Researcher: An arginine on one helix of the target, a copper chaperone from Bacteroidota, meets both CDR1 and CDR3 of our nanobody.

The target sequence is: MNTENILLFKSNIKTASDKFAVERILDIHPHIEQWTVDQQDEDCILRVISPRLTHNHVIDMVRGCGYHCEELKD

The starting nanobody is: QVQLVESGGGLVQAGGSLRLSCAASGFTGDIFFTAWFRRAPGKEREFVAAIFSRNGYTFYTDSVKGRFTISRDHAKNTVSLQMNSLRPEDTAVYYCATLLEDEPGPYWGQGTRVTVSA

Predicted structure:
Amino acid sequence: MNTENILLFKSNIKTASDKFAVERILDIHPHIEQWTVDQQDEDCILRVISPRLTHNHVIDMVRGCGYHCEELKD
Amino acid sequence: QVQLVESGGGLVQAGGSLRLSCAASGFTGDIFFTAWFRRAPGKEREFVAAIFSRNGYTFYTDSVKGRFTISRDHAKNTVSLQMNSLRPEDTAVYYCATLLEDEPGPYWGQGTRVTVSA
């Protein structure tokens, strides 16, 4: 498993409607292999697997949807 | 029936400019997101630029930042991609894609070819 491709974020993608909005953008991006959001976590952790995207690319997409998104640091 | 028509492609020398347009018609709801993608011969399709309709937020792939500008013309219901300082590696078929607010998507255009000669 290549952990370099795993991008993690804190977000406010809390409701099913929030997830649907973000899903439509993330699902069409050709360089996103997989994504999930843990809506049970208070930080709504967004996980994106991409060999080609940076954290900032994903942040731009999520913020464009109108949601908060920031890199999850150690 | 939702229909997207790209235009503005052509042949241009390196360093030149082109303006692509994506005209949308026939939609039954509000547009959420419009993006440009491109596919060079023998390569995978890649993301180029996008604009969100509600807040006007834009974003770009790194290789085109500072050279390409995406914008929306509400009066004409079109999204444009202004491409400046073109390079041979920008040669591709360019497609627009649009998502509607409450529908799965996307809707795709048929593409417009851009060729940048050295």

How do they fit together?

Modeller: Every structure and outcome here is computed, from predicted complexes assessed at their interface, and none is measured. Numbering runs sequentially along each chain, without an antibody scheme. That arginine, target Arg24, hydrogen-bonds to the CDR3 backbone. Binder Phe32 and Phe33 lie against the same helix, while CDR2 covers another, around target Asp60 to Cys65. This starting design is our incumbent, the best so far, against which each new design is compared.

Researcher: What does Tyr57→Leu + Asp102→Gly do to the binder?

Modeller: The pair is computed to be unfavorable. In CDR2, Tyr57 lies against target Asp60 and Gly64 and hydrogen-bonds to Asp60, whereas Asp102 in CDR3 only grazes target Arg24. The new design cannot be placed reliably, so its contacts are unknown. Losing the ring seems the likelier cause, although the substitutions are not separated.

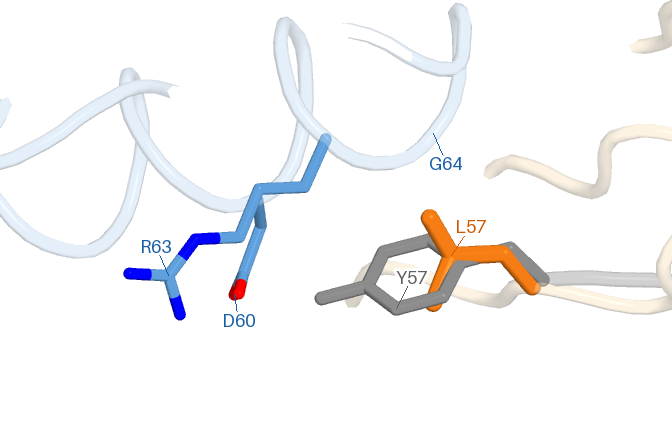
Tyr57→Leu is laid onto the incumbent's pose, with the old side chain gray, the new one orange, and target Asp60, Arg63 and Gly64 blue. These views use one predicted model apiece and draw its polar contacts as dashes; the discussion ignores those that don't recur across predictions.

Researcher: What about Glu101→Tyr?

Modeller: It is computed to be unfavorable. Glu101, in CDR3, hydrogen-bonds to target Arg24 through its backbone. Tyrosine has the same backbone atoms, yet no dependable complex emerges. Perhaps the ring disturbs the loop, or the negative charge is useful near the arginine.

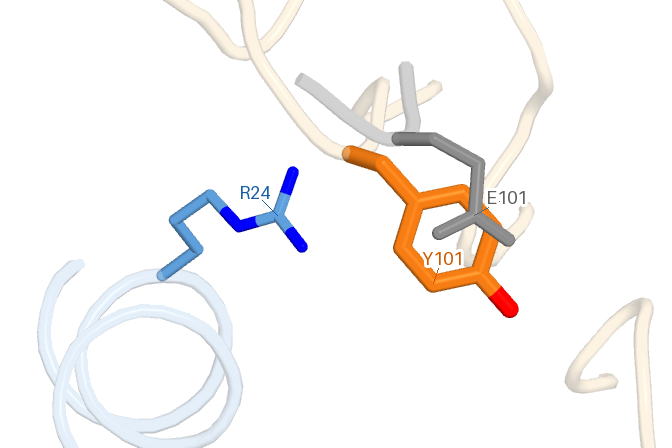
Glu101→Tyr is laid onto the incumbent's pose beside target Arg24.

Researcher: How does Phe52→Tyr fare?

Modeller: This substitution is computed to be unfavorable. Phe52, in CDR2, touches target Ile25, Gly64 and Cys65, spanning both helices. With tyrosine the placement becomes uncertain. The only addition is a hydroxyl, which may lack room or a hydrogen-bond partner in this largely nonpolar spot.

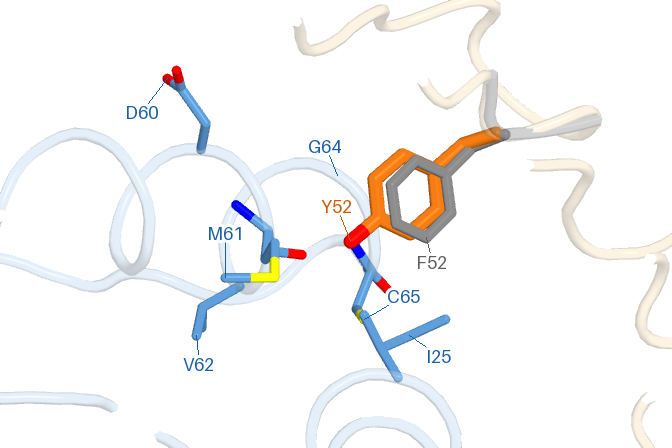
Phe52→Tyr is overlaid on the incumbent's pose with target Ile25, Asp60, Met61, Val62, Gly64 and Cys65.

Researcher: And Tyr57→Arg?

Modeller: Arginine there is computed to be unfavorable. It could in principle form a salt bridge with target Asp60, replacing the tyrosine's hydrogen bond, but no trustworthy arrangement supports that. I infer that charge cannot replace a flat ring over target Gly64, where the absence of a side chain exposes the helix backbone.

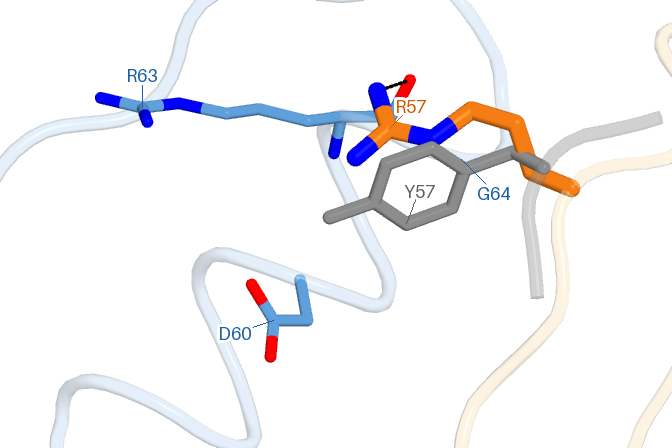
Tyr57→Arg is shown with target Asp60, Arg63 and Gly64.

Researcher: What happens with Tyr57→Met + Asp102→Pro?

Modeller: Together they are computed to be unfavorable, and the binding geometry is unresolved. Methionine puts a flexible chain where a ring covers target Asp60 and Gly64, while proline restricts the CDR3 backbone near target Arg24. Either could be responsible.

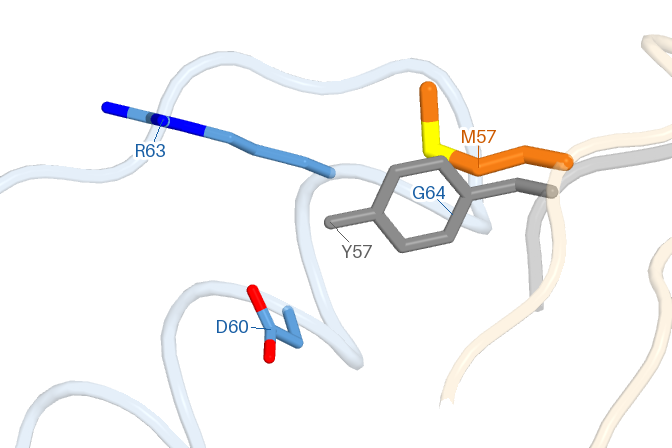
Tyr57→Met appears beside target Asp60, Arg63 and Gly64.

Researcher: How about Gly29→Ser + Tyr57→Arg?

Modeller: This design is computed to be unfavorable, with no reliable placement. Gly29, in CDR1, has no persistent contact with the target in the incumbent. Tyr57→Arg is already unfavorable alone, so all we learn about the serine is that it does not rescue it.

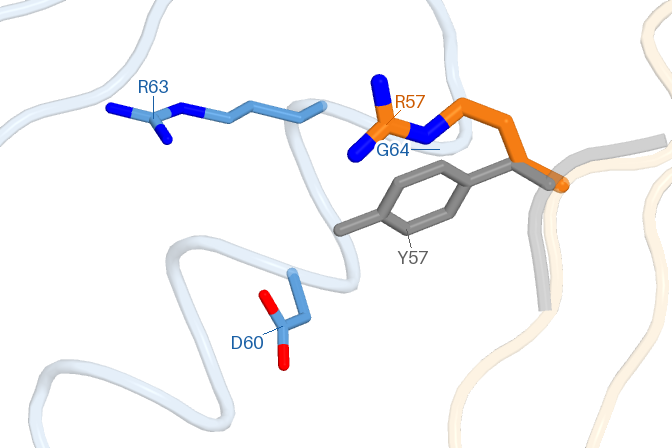
The Tyr57→Arg substitution of this pair is shown with target Asp60, Arg63 and Gly64.

Researcher: What does Tyr57→Gln give?

Modeller: Glutamine is computed to be unfavorable. Its amide could donate a hydrogen bond to target Asp60, as the tyrosine does, but the complex is too uncertain to show one. Hydrogen-bonding ability alone appears insufficient here.

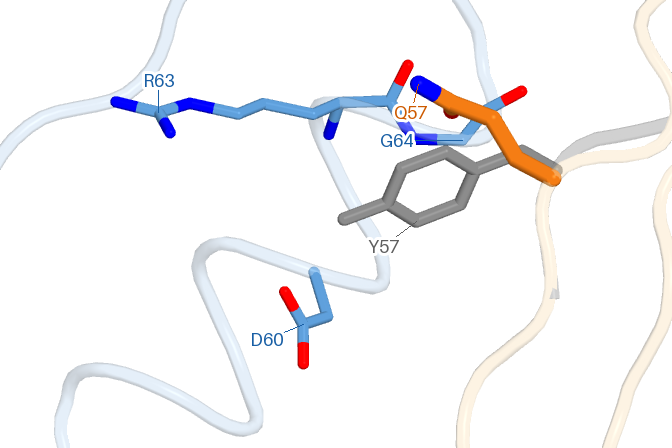
Tyr57→Gln is laid onto the incumbent's pose near target Asp60, Arg63 and Gly64.

Researcher: And Phe32→Leu?

Modeller: That is computed to be unfavorable. Phe32, in CDR1, nestles among target Ala21, Arg24, Ile25 and Cys65. The leucine design has no well-defined position on the target. Leucine remains hydrophobic, but it is smaller and branched, and probably cannot cover the same surface.

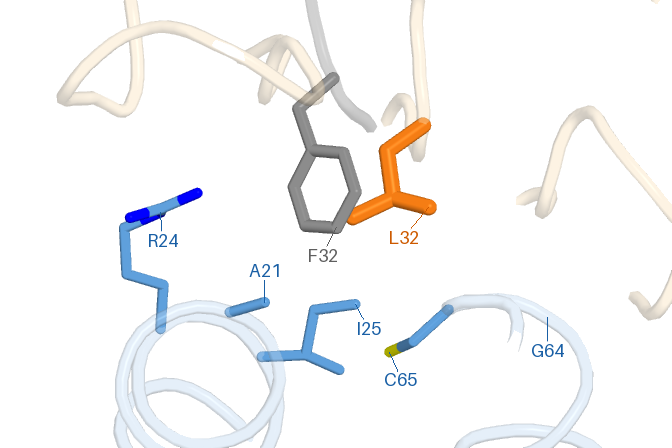
Phe32→Leu is shown among target Ala21, Arg24, Ile25, Gly64 and Cys65.

Researcher: How does Glu101→Trp compare?

Modeller: It is computed to be unfavorable. Without a credible complex, I cannot say whether the backbone hydrogen bond to target Arg24 survives. Like tyrosine, tryptophan adds bulk and removes a charge, so both explanations remain open.

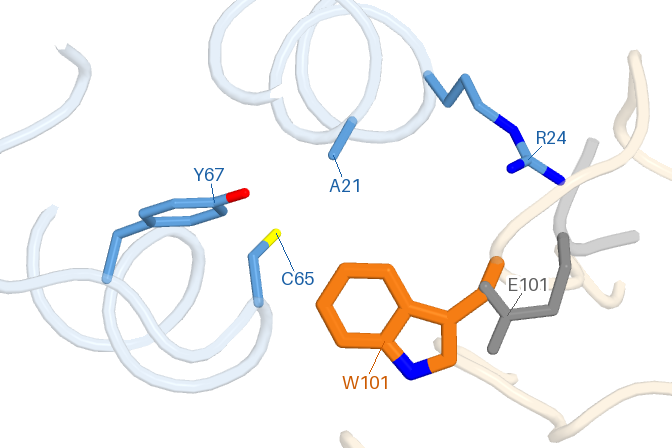
Glu101→Trp appears with target Ala21, Arg24, Cys65 and Tyr67.

Researcher: What about Tyr57→Phe + Leu99→Val?

Modeller: The pair is computed to be about neutral, so the incumbent stays. Phe57 loses the hydrogen bond to target Asp60 but still rests on Asp60 and Gly64. In CDR3, Val99 touches target Arg24 as leucine does, and binder Phe33 gains contact with that arginine. This suggests that the ring at position 57 matters more than its hydroxyl, though the valine could be offsetting a loss.

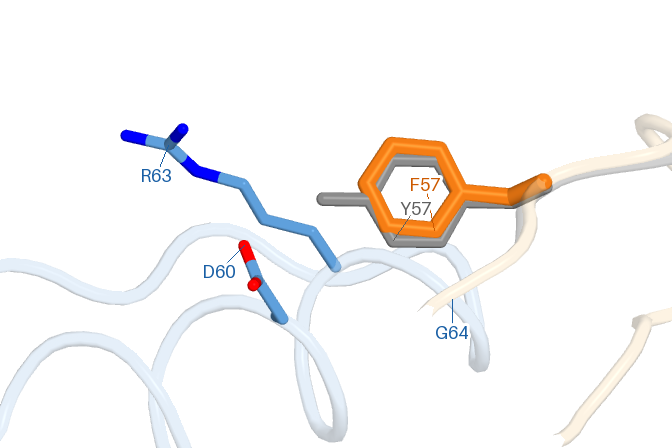
Tyr57→Phe is shown against target Asp60, Arg63 and Gly64.

Researcher: And Phe32→Met + Glu101→Tyr?

Modeller: The combination is computed to be unfavorable. Both original residues meet target Arg24, Phe32 by packing and Glu101 through its backbone, and their replacements cannot be located with confidence. Because Glu101→Tyr is unfavorable alone, methionine's share is unknown.

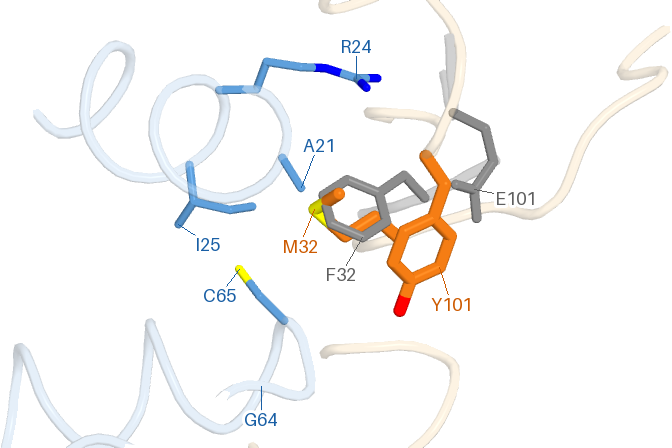
Phe32→Met + Glu101→Tyr is shown with target Ala21, Arg24, Ile25, Gly64 and Cys65.

Researcher: What happens with Leu99→Val + Pro104→Arg?

Modeller: This design is computed to be favorable and becomes the incumbent, carrying both substitutions forward. Val99 keeps the contact with target Arg24, and binder Phe33 gains one, while binder Glu103 loses its backbone hydrogen bond to that residue. Pro104 only brushes target Phe20, and Arg104 has no lasting partner. These contacts do not readily explain the gain. Removing proline might let CDR3 settle differently, but neither substitution is tested alone.

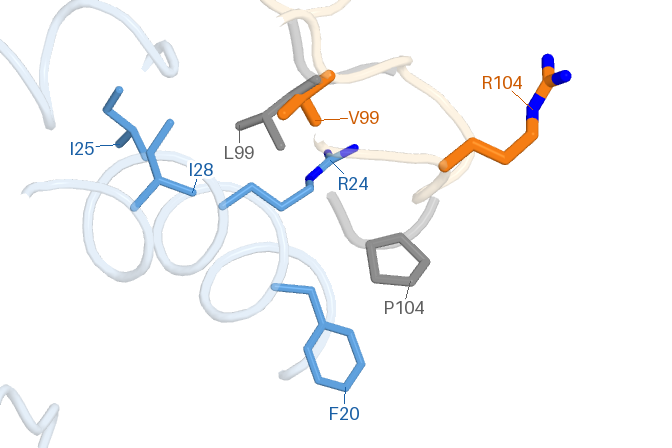
Leu99→Val + Pro104→Arg appears with target Phe20, Arg24, Ile25 and Ile28.

Researcher: How does Phe59→Met fare?

Modeller: Methionine is computed to be favorable and joins the incumbent. It sits against target Asp60 and Met61, as the phenylalanine does. Elsewhere in CDR2, Arg54 gains a hydrogen bond to the backbone of target Cys65, and Asn55 to that of target Arg63. A slimmer, flexible side chain may let the loop fit more closely around the end of this helix.

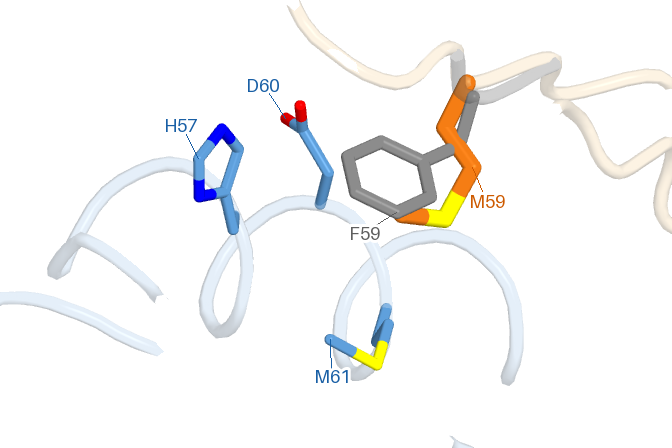
Phe59→Met is shown beside target His57, Asp60 and Met61.

Researcher: What about Phe33→Val + Phe52→Lys?

Modeller: That is computed to be strongly unfavorable, leaving no convincing bound arrangement. In the incumbent, Phe33 of CDR1 covers target Arg24, Ile25 and Ile28, and Phe52 meets target Ile25, Gly64 and Cys65. Valine shrinks one side chain, and lysine brings charge to a nonpolar patch. Both plausibly damage the hydrophobic center, in unknown proportions.

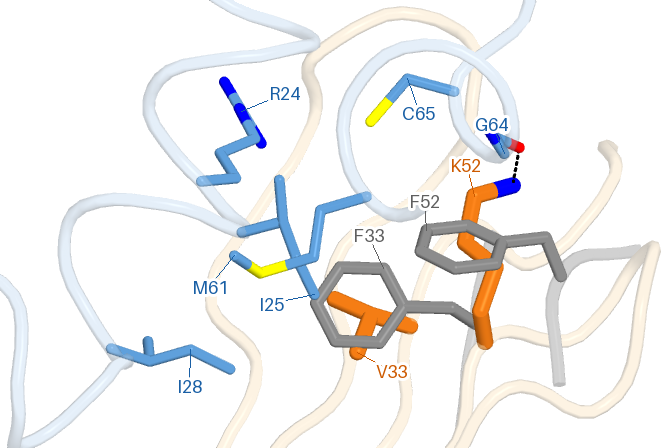
Phe33→Val + Phe52→Lys is shown with target Arg24, Ile25, Ile28, Met61, Gly64 and Cys65.

Researcher: And Phe33→Tyr?

Modeller: Tyrosine is computed to be strongly unfavorable, and its contacts cannot be assigned. The phenylalanine lies against target Ile25 and Ile28, whose side chains cannot hydrogen-bond. An added hydroxyl might crowd them, or give up its water without compensation.

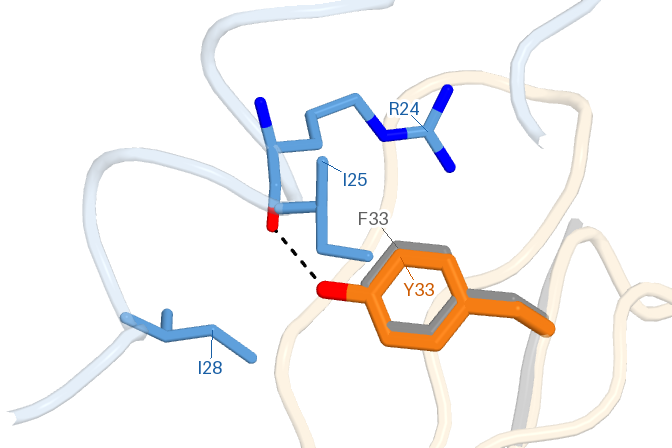
Phe33→Tyr appears beside target Arg24, Ile25 and Ile28.

Researcher: What does Val99→Glu do?

Modeller: It is computed to be roughly neutral, and the incumbent keeps valine. Glutamate preserves the packing against target Arg24 and adds a salt bridge to it. The cost of stripping water from the charged groups may cancel their attraction, so an extra interaction need not improve a design.

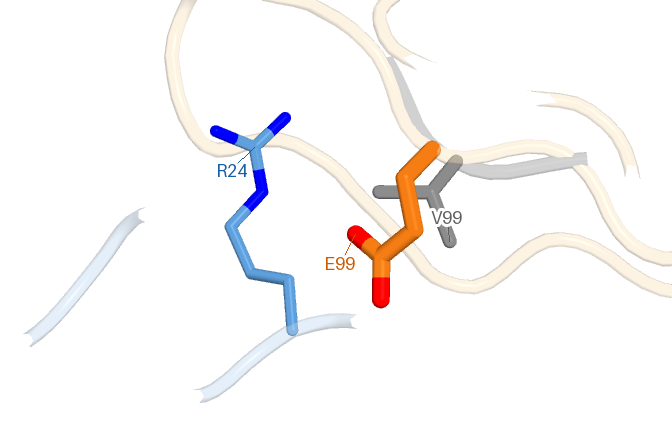
Val99→Glu is shown next to target Arg24.

Researcher: How about Phe33→Met?

Modeller: This substitution is computed to be strongly unfavorable. The ring's contacts with target Arg24, Ile25 and Ile28 give way to an unresolved interface. Methionine keeps the nonpolar character and tyrosine keeps the ring, yet both fare poorly, so the position seems to need both properties.

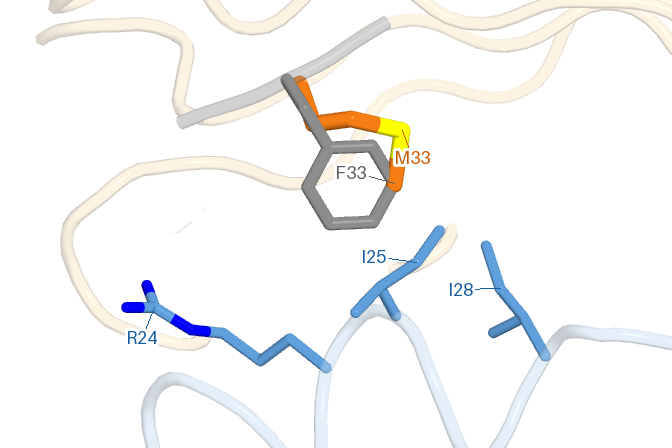
Phe33→Met is shown with target Arg24, Ile25 and Ile28.

Researcher: And Glu103→Tyr?

Modeller: The design is computed to be favorable and becomes the incumbent. Glu103, in CDR3, touches only target Phe20, whereas Tyr103 reaches target Phe20, Ala21 and Arg24. Binder Gly105 gains a backbone hydrogen bond to that arginine as Leu100 loses its own. The broad ring probably helps by covering more of the helix face.

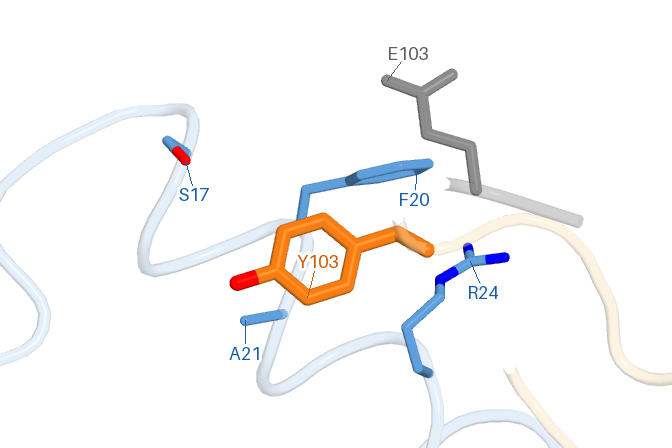
Glu103→Tyr appears with target Ser17, Phe20, Ala21 and Arg24.

Researcher: What happens with Phe32→Ser?

Modeller: Serine is computed to be strongly unfavorable. In this incumbent, Phe32 contacts target Ala21, Arg24 and Cys65, while the serine design has no dependable placement. A small polar side chain presumably leaves that surface uncovered, consistent with leucine also falling short.

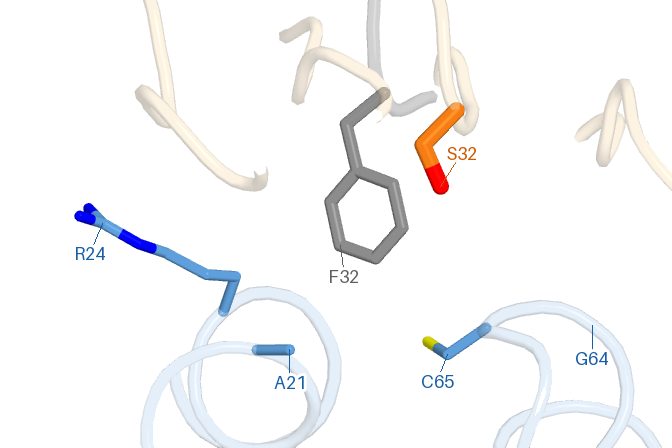
Phe32→Ser is shown among target Ala21, Arg24, Gly64 and Cys65.

Researcher: Which design is best overall?

Modeller: The one carrying Phe59→Met + Leu99→Val + Glu103→Tyr + Pro104→Arg. It is computed to be far more favorable than the start, and its interface is predicted with confidence.

Its sequence is: QVQLVESGGGLVQAGGSLRLSCAASGFTGDIFFTAWFRRAPGKEREFVAAIFSRNGYTMYTDSVKGRFTISRDHAKNTVSLQMNSLRPEDTAVYYCATVLEDYRGPYWGQGTRVTVSA

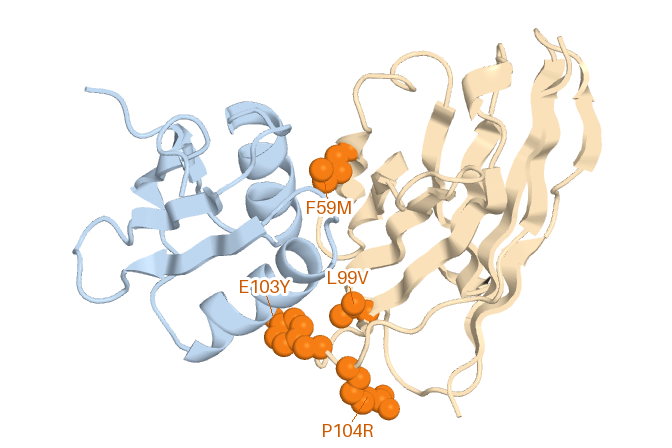
The whole final complex is shown with the target pale blue, the binder pale orange, and side chains that differ from the start as orange spheres.

Researcher: What does this target want from a binder?

Modeller: The predictions favor phenylalanines at binder positions 32, 33 and 52, covering target Ala21, Ile25, Ile28 and Cys65. They also favor a ring at 57 over target Asp60 and Gly64, its hydroxyl possibly dispensable, with methionine at 59 against target Met61 and tyrosine at 103 along target Phe20, Ala21 and Arg24. Valine and glutamate serve about equally at 99, and Arg104 is supported only together with Val99.

Binder Gly105 offers its backbone to target Arg24, and Asn55 hydrogen-bonds to the backbone of the other helix. Binder Pro106 and framework residues Phe37, Arg45, Phe47 and Asp62 complete the modelled interface, though no substitution tests them.

The predictions argue against smaller side chains at 32 or 33, hydroxyls on the rings at 33 or 52, nonaromatic residues at 57, and bulky aromatics at 101. They favor close, shape-matched packing, and show no gain from simply placing an opposite charge beside target Arg24 or Asp60.